Biochemist: A histidine, the only one in the protein, sits in a strand at this site. The target is a DUF4314 domain-containing protein from Ruminococcus flavefaciens, possibly just one domain of it, and the binder is a nanobody, numbered sequentially.

Target: MQFPNERQLQALRERYPVGTRIRLIRMADDIAPVPPGTTGTVAIIDDAGNIHMKWDNGRSLALIEGADEFEVISGG

Starting nanobody: EVQLVESGGGLVQPGGSLRLSCAASGRASNIYLMGWYRQAPGKGRELVAGINVANGRAGYADSVKGRFTISRDNAKNTLYLQMNSLRPEDTAVYYCAFGEVLSSRDSVRLNYYWGQGTLVTVSS

What holds them together?

Structural biologist: Every structure and outcome here is a model's prediction, untested by experiment. The nanobody's Tyr32, in CDR1, and Leu110, in CDR3, lie against that histidine, the target's His52, and its Asp46. In the framework, Tyr37 hydrogen-bonds to target Asp47, and Leu47 rests on target Phe3 and Asp47.

Biochemist: The first round is Arg57Trp/Gly59Val, in CDR2. Arg57 grazes the target's Met1, and Gly59 its Phe3. What happens?

Structural biologist: Predicted affinity falls steeply, and no reliable pose emerges. Both replacements may crowd the target's N-terminus, but their effects can't be separated. The starting design remains the incumbent, the best so far, on which each round builds.

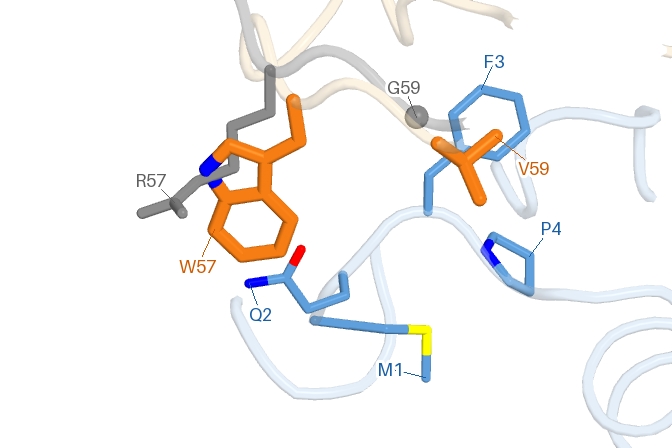
Arg57Trp/Gly59Val beside target Met1, Gln2, Phe3 and Pro4, with old side chains gray, new ones orange and target residues blue. Throughout, dashed lines are the polar contacts of just the one model drawn; the text goes by what most predictions agree on, which may be fewer bonds.

Biochemist: And Leu33Trp/Arg57Asn? Leu33, in CDR1, has no steady contact, while Arg57 has that light touch on target Met1.

Structural biologist: The pair is predicted to be severely damaging, leaving the binding mode uncertain. Such sparse original contacts don't explain the loss.

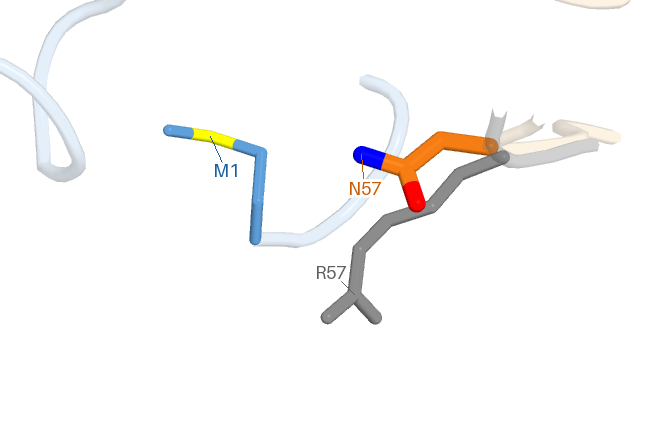
Arg57Asn near target Met1, with the variant laid onto the earlier pose.

Biochemist: Tyr32Arg/Arg57Ile replaces the ring lying on target Asp46 and His52, along with the arginine near Met1.

Structural biologist: Predicted affinity falls sharply, with no dependable pose. Arginine could pair with an aspartate, but may be a poor substitute for a ring against histidine. Losing Arg57 could matter too.

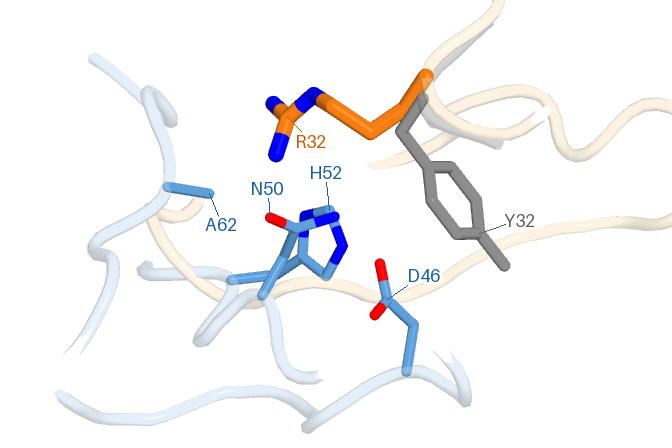
Tyr32Arg laid onto the earlier pose, with target Asp46, Asn50, His52 and Ala62.

Biochemist: What about Val101Asp/Val108Ala, in CDR3? Val101 brushes target His52, and Val108 rests on target Ala43 and Lys54.

Structural biologist: They are predicted to be very damaging, and the complex is unresolved. Alanine offers less nonpolar surface, and the new carboxylate may be repelled by target Asp46 and Asp47.

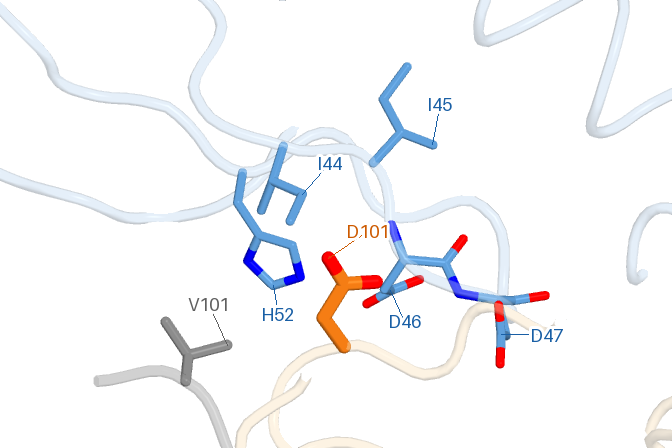
Val101Asp laid onto the earlier pose, near target Ile44, Asp46, Asp47 and His52.

Biochemist: Next is Leu33Val/Tyr112Ile. Leu33 has no regular partner, and Tyr112, in CDR3, just reaches target Asp46 and Asp47.

Structural biologist: Predicted affinity falls, though less drastically, and the pose is uncertain. Isoleucine lacks a hydroxyl to offer those aspartates, which might contribute. We still have the starting design.

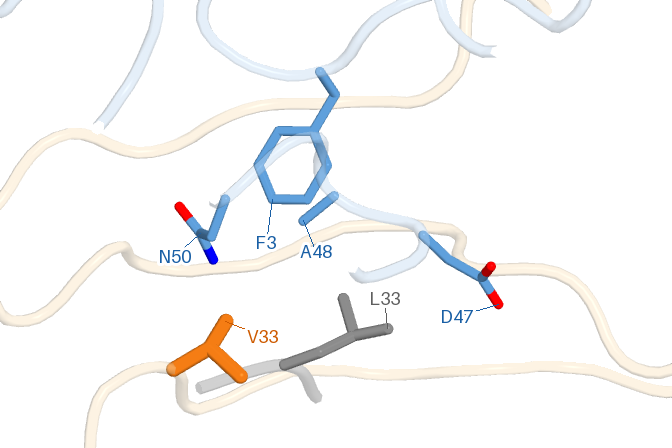
Leu33Val with target Phe3, Asp47, Ala48 and Asn50.

Biochemist: In Asn52Gln/Ser104Val, the nanobody's Asn52, in CDR2, starts with a hydrogen bond to target Asn50, and Ser104, in CDR3, with a backbone hydrogen bond to target Lys54.

Structural biologist: Predicted affinity rises, and this becomes the incumbent. Gln52 keeps the bond to Asn50 and also reaches target Ile64, while Val104 makes no lasting contact. The longer amide is a plausible cause, though neither replacement appears alone.

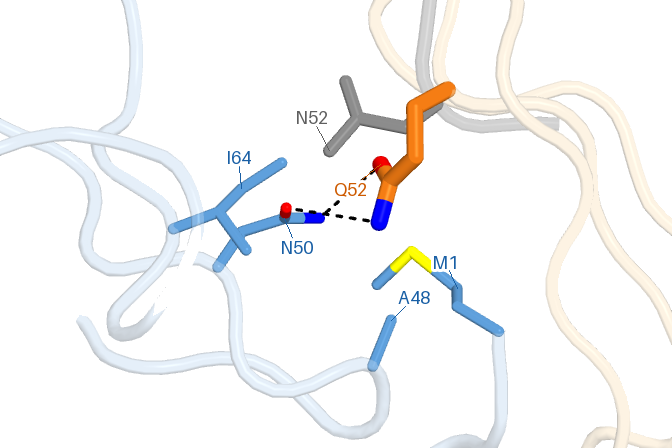
Asn52Gln with target Met1, Ala48, Asn50 and Ile64, the old binder laid onto the new pose.

Biochemist: Then Gly50Leu/Ser103Pro? Gly50, in CDR2, skims target Phe3, and Ser103, in CDR3, skims target Lys54 and Ser60.

Structural biologist: A large fall in predicted affinity follows, without a credible pose. Leucine may not fit where glycine sits, and proline both removes a hydroxyl and constrains the loop.

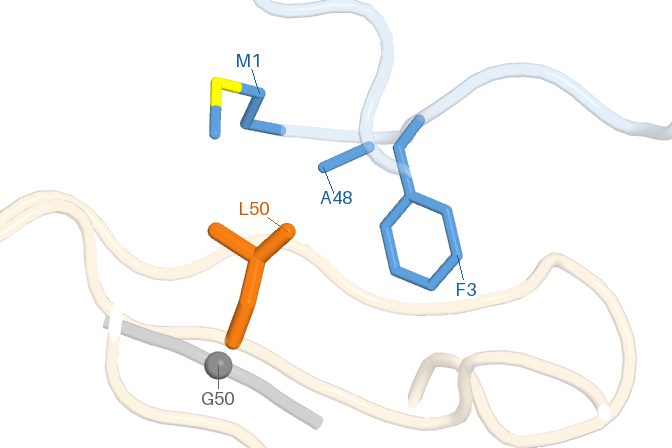
Gly50Leu near target Met1, Phe3 and Ala48.

Biochemist: Consider Tyr32Met/Val101Ile. Tyr32 now hydrogen-bonds to target Asp46 while lying against it and His52. Val101 lightly touches target His52 and Ser60.

Structural biologist: That is predicted to be damaging. Met32 settles on Ser60 instead, and Ile101 meets His52. CDR2 gains contacts with target Asn50, Leu61 and Ala62, but Gln52 leaves target Ile64, and Leu110 leaves target Ile44 and His52. The interface seems to shift, with the new contacts failing to compensate.

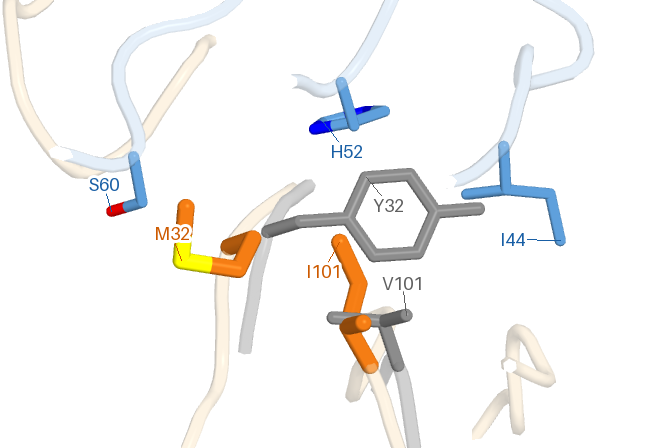
Tyr32Met/Val101Ile with target Ile44, His52 and Ser60, the old binder laid onto the new pose.

Biochemist: Val101Ile/Arg109Tyr changes the same valine, plus a CDR3 arginine that grazes target Ile44.

Structural biologist: Predicted affinity falls, and no clear pose forms. Ile101 is common to both these losses, but the contacts don't establish it as the cause.

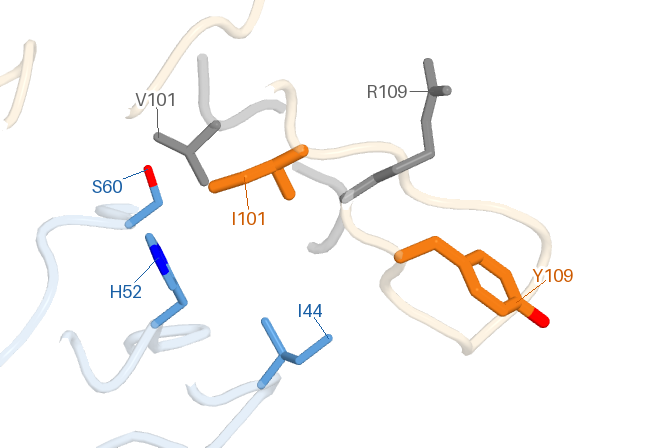
Val101Ile/Arg109Tyr near target Ile44, His52 and Ser60.

Biochemist: How does Tyr32Lys/Asp106Glu fare? Tyr32 engages target Asp46 and His52, and Asp106, in CDR3, is only marginally in touch with target Lys54.

Structural biologist: It is predicted to be damaging, with the placement unsettled. As with arginine, a positive charge at 32 may not make up for the ring.

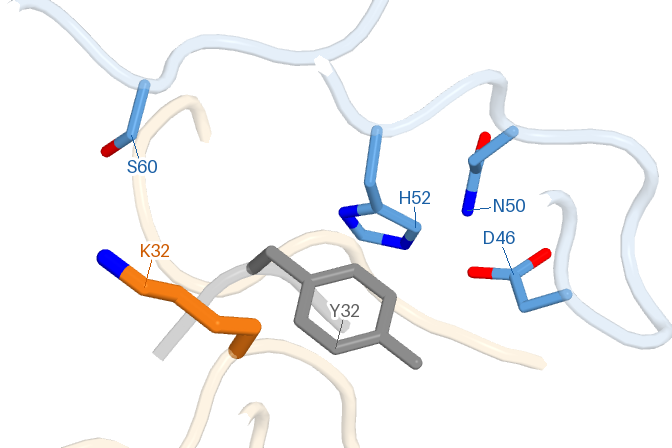
Tyr32Lys with target Asp46, Asn50, His52 and Ser60.

Biochemist: Now Ala58Asp/Gly59Pro, in CDR2. Ala58 bonds backbone to backbone with target Met1, and Gly59 brushes Met1 and Phe3.

Structural biologist: Predicted affinity falls a long way, and there is no trustworthy pose. Proline restricts the backbone and lacks an amide hydrogen, so it may distort the stretch that pairs with Met1. The incumbent stays.

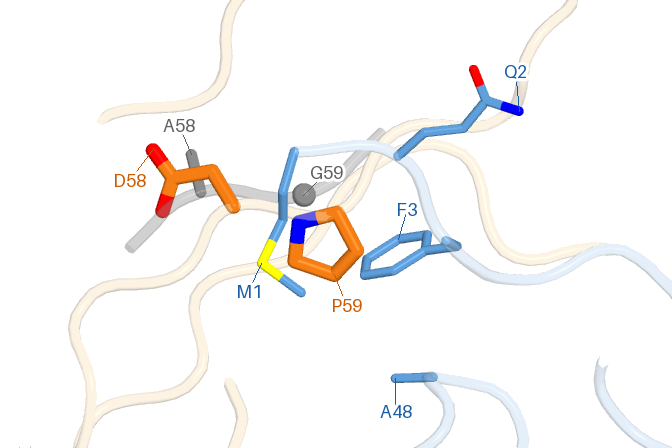
Ala58Asp/Gly59Pro laid onto the earlier pose, with target Met1, Gln2, Phe3 and Ala48.

Biochemist: And Val104Thr/Val108Ile? Val104 has no steady partner, and Val108 sits on target Ala43.

Structural biologist: These are predicted to be advantageous, and both are carried forward. Thr104 restores the backbone hydrogen bond to target Lys54, and Ile108 covers target Ala43, Met53 and Lys54. A small polar residue may suit the loop, while the longer hydrocarbon probably covers the strands better.

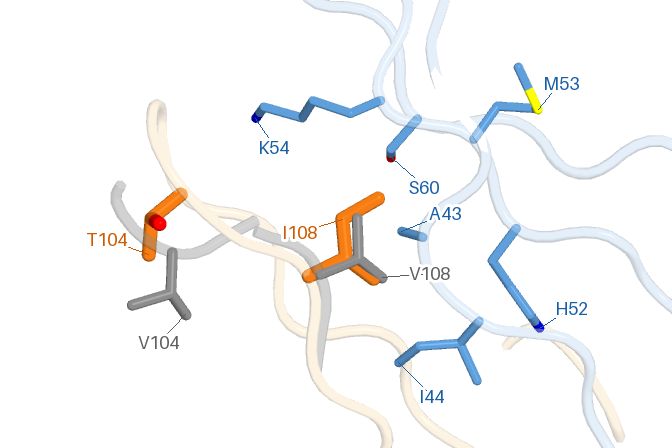
Val104Thr/Val108Ile with target Ala43, Ile44, His52, Met53, Lys54 and Ser60.

Biochemist: Gly50Met/Thr104Trp alters the glycine beside target Phe3 and the threonine bonded to target Lys54.

Structural biologist: Predicted affinity falls heavily, with no convincing pose. Even flexible methionine may be too big at 50, and tryptophan is far bulkier than the earlier occupants of 104.

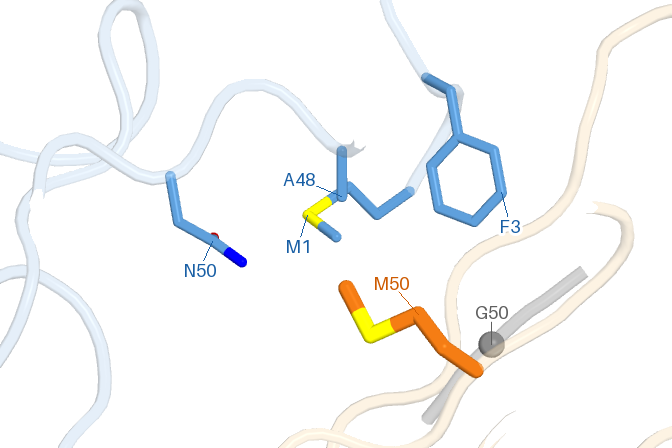
Gly50Met near target Met1, Phe3, Ala48 and Asn50.

Biochemist: What of Gly50Lys/Arg105Asn? Gly50 skims target Phe3, and Arg105, in CDR3, skims target Lys54.

Structural biologist: This is predicted to be highly damaging, and the pose is undetermined. Leucine, methionine and lysine at 50 all accompany large losses, suggesting a lack of room, though each comes with another replacement.

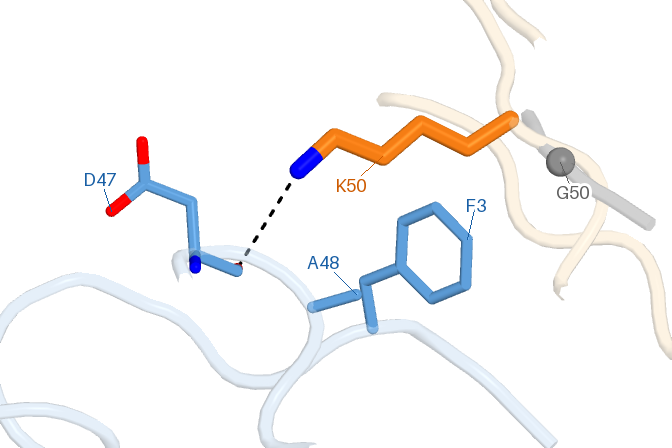
Gly50Lys with target Phe3, Asp47 and Ala48.

Biochemist: Tyr32Lys/Gly59Ser replaces the tyrosine on target Asp46 and His52, and the glycine near target Met1 and Phe3.

Structural biologist: Predicted affinity falls markedly, leaving no reliable complex. The missing ring could be responsible, or even serine may be too much at 59.

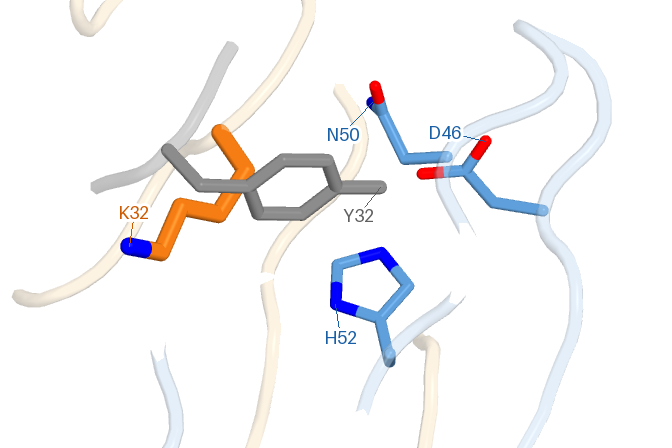
Tyr32Lys beside target Asp46, Asn50 and His52.

Biochemist: Take Leu33Asp/Ile108Asn. Leu33 now grazes target Ala48, and Ile108 lies across target Ala43, Met53 and Lys54.

Structural biologist: The combination is predicted to be strongly damaging, with no settled pose. Asparagine, like alanine earlier, probably covers that patch poorly, and Asp33 adds negative charge near an acidic loop.

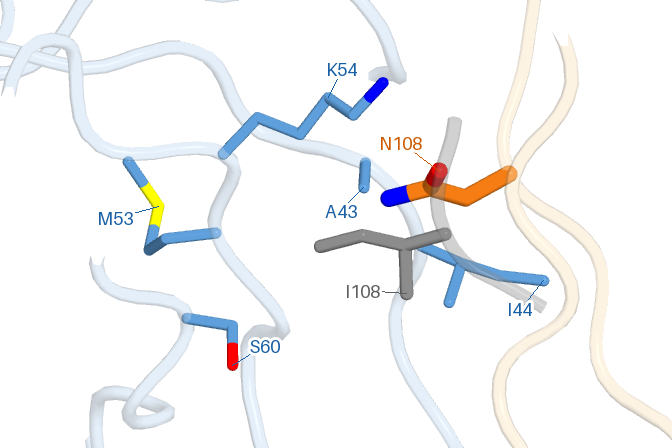
Ile108Asn with target Ala43, Ile44, Met53, Lys54 and Ser60.

Biochemist: Then Gln52Tyr/Gly99Leu? Gln52 bonds to target Asn50 and touches target Ile64, while Gly99, in CDR3, has no steady contact.

Structural biologist: Predicted affinity rises, giving a new incumbent. Tyr52 still bonds to Asn50 and lies against it, Met1 and Phe3. Leu99 meets target Asp46, which Tyr32 gives up as it picks up Asn50. Tyr37 and Val101 sit more snugly on target Asp47 and His52, respectively, although Asn55 leaves target Asp29. Both larger side chains probably fill unused space, so they share the credit.

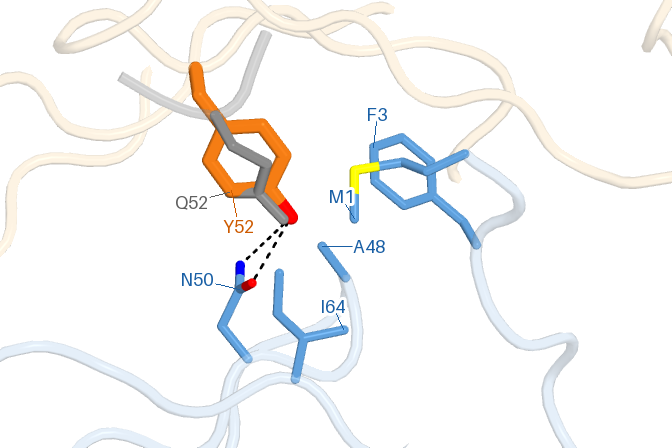
Gln52Tyr with target Met1, Phe3, Ala48, Asn50 and Ile64.

Biochemist: Tyr52Ile/Gly59Ala replaces that tyrosine, with its contacts to target Met1, Phe3 and Asn50, and the glycine brushing Met1 and Phe3.

Structural biologist: Predicted affinity falls sharply. Ile52 only grazes target Asn50 and Ile64, without the hydrogen bond. Ala59 presses on Met1 and Phe3, but Ala58 loses its backbone bond to Met1, perhaps pushed away by the added methyl. Tyr32 gains target Ala62 and Leu110 gains target His52, while Ile108 leaves target Ile44.

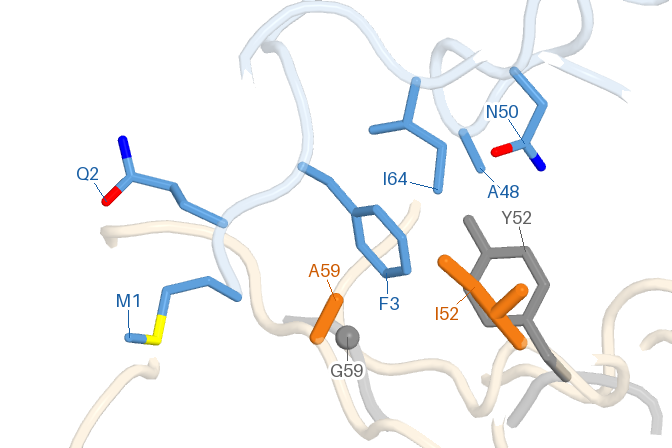
Tyr52Ile/Gly59Ala with target Met1, Gln2, Phe3, Ala48, Asn50 and Ile64.

Biochemist: Which design is best overall?

Structural biologist: The one carrying Asn52Tyr/Gly99Leu/Ser104Thr/Val108Ile relative to the start. Its predicted affinity is far higher, though the modelled interface is only moderately certain.

Final nanobody: EVQLVESGGGLVQPGGSLRLSCAASGRASNIYLMGWYRQAPGKGRELVAGIYVANGRAGYADSVKGRFTISRDNAKNTLYLQMNSLRPEDTAVYYCAFLEVLSTRDSIRLNYYWGQGTLVTVSS

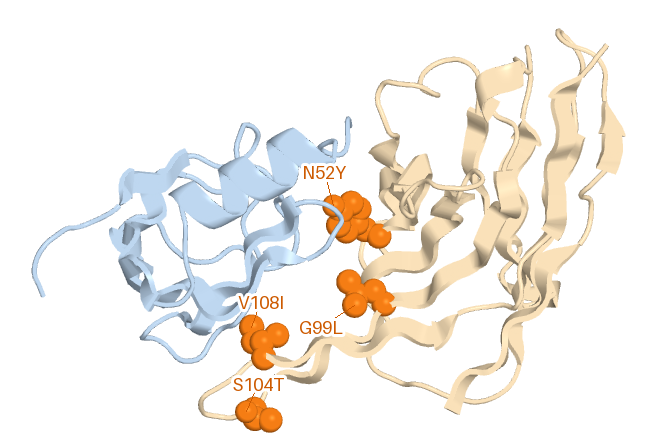
The whole final complex, with the target pale blue, the binder pale orange and side chains that differ from the start as orange spheres.

Biochemist: So what does this target want from a binder?

Structural biologist: The predictions favor a side chain at nanobody position 52 that hydrogen-bonds to target Asn50, especially tyrosine, which also covers Met1 and Phe3. Nearby, the nanobody's Ala58 and Tyr60 pair with the target's N-terminal backbone, and its Leu47 rests on Phe3.

Along the target's strands, they favor aromatic Tyr32 and compact Val101 against His52, with hydrophobic Leu99, Ile108 and Leu110 spanning target Ala43, Ile44 and Asp46. Small polar residues suit the CDR3 tip, where Ser103 and Thr104 bond to target Lys54. The nanobody's Tyr37 and Tyr112 supply hydrogen bonds to target Asp47.

They disfavor adding side chains at Gly50 or Gly59, losing the ring at 32, shrinking 108 or making it polar, and putting acids near the target's aspartates. Keeping Leu33 and Arg57 also looks prudent. Since all replacements come in pairs, each single-position preference remains an inference.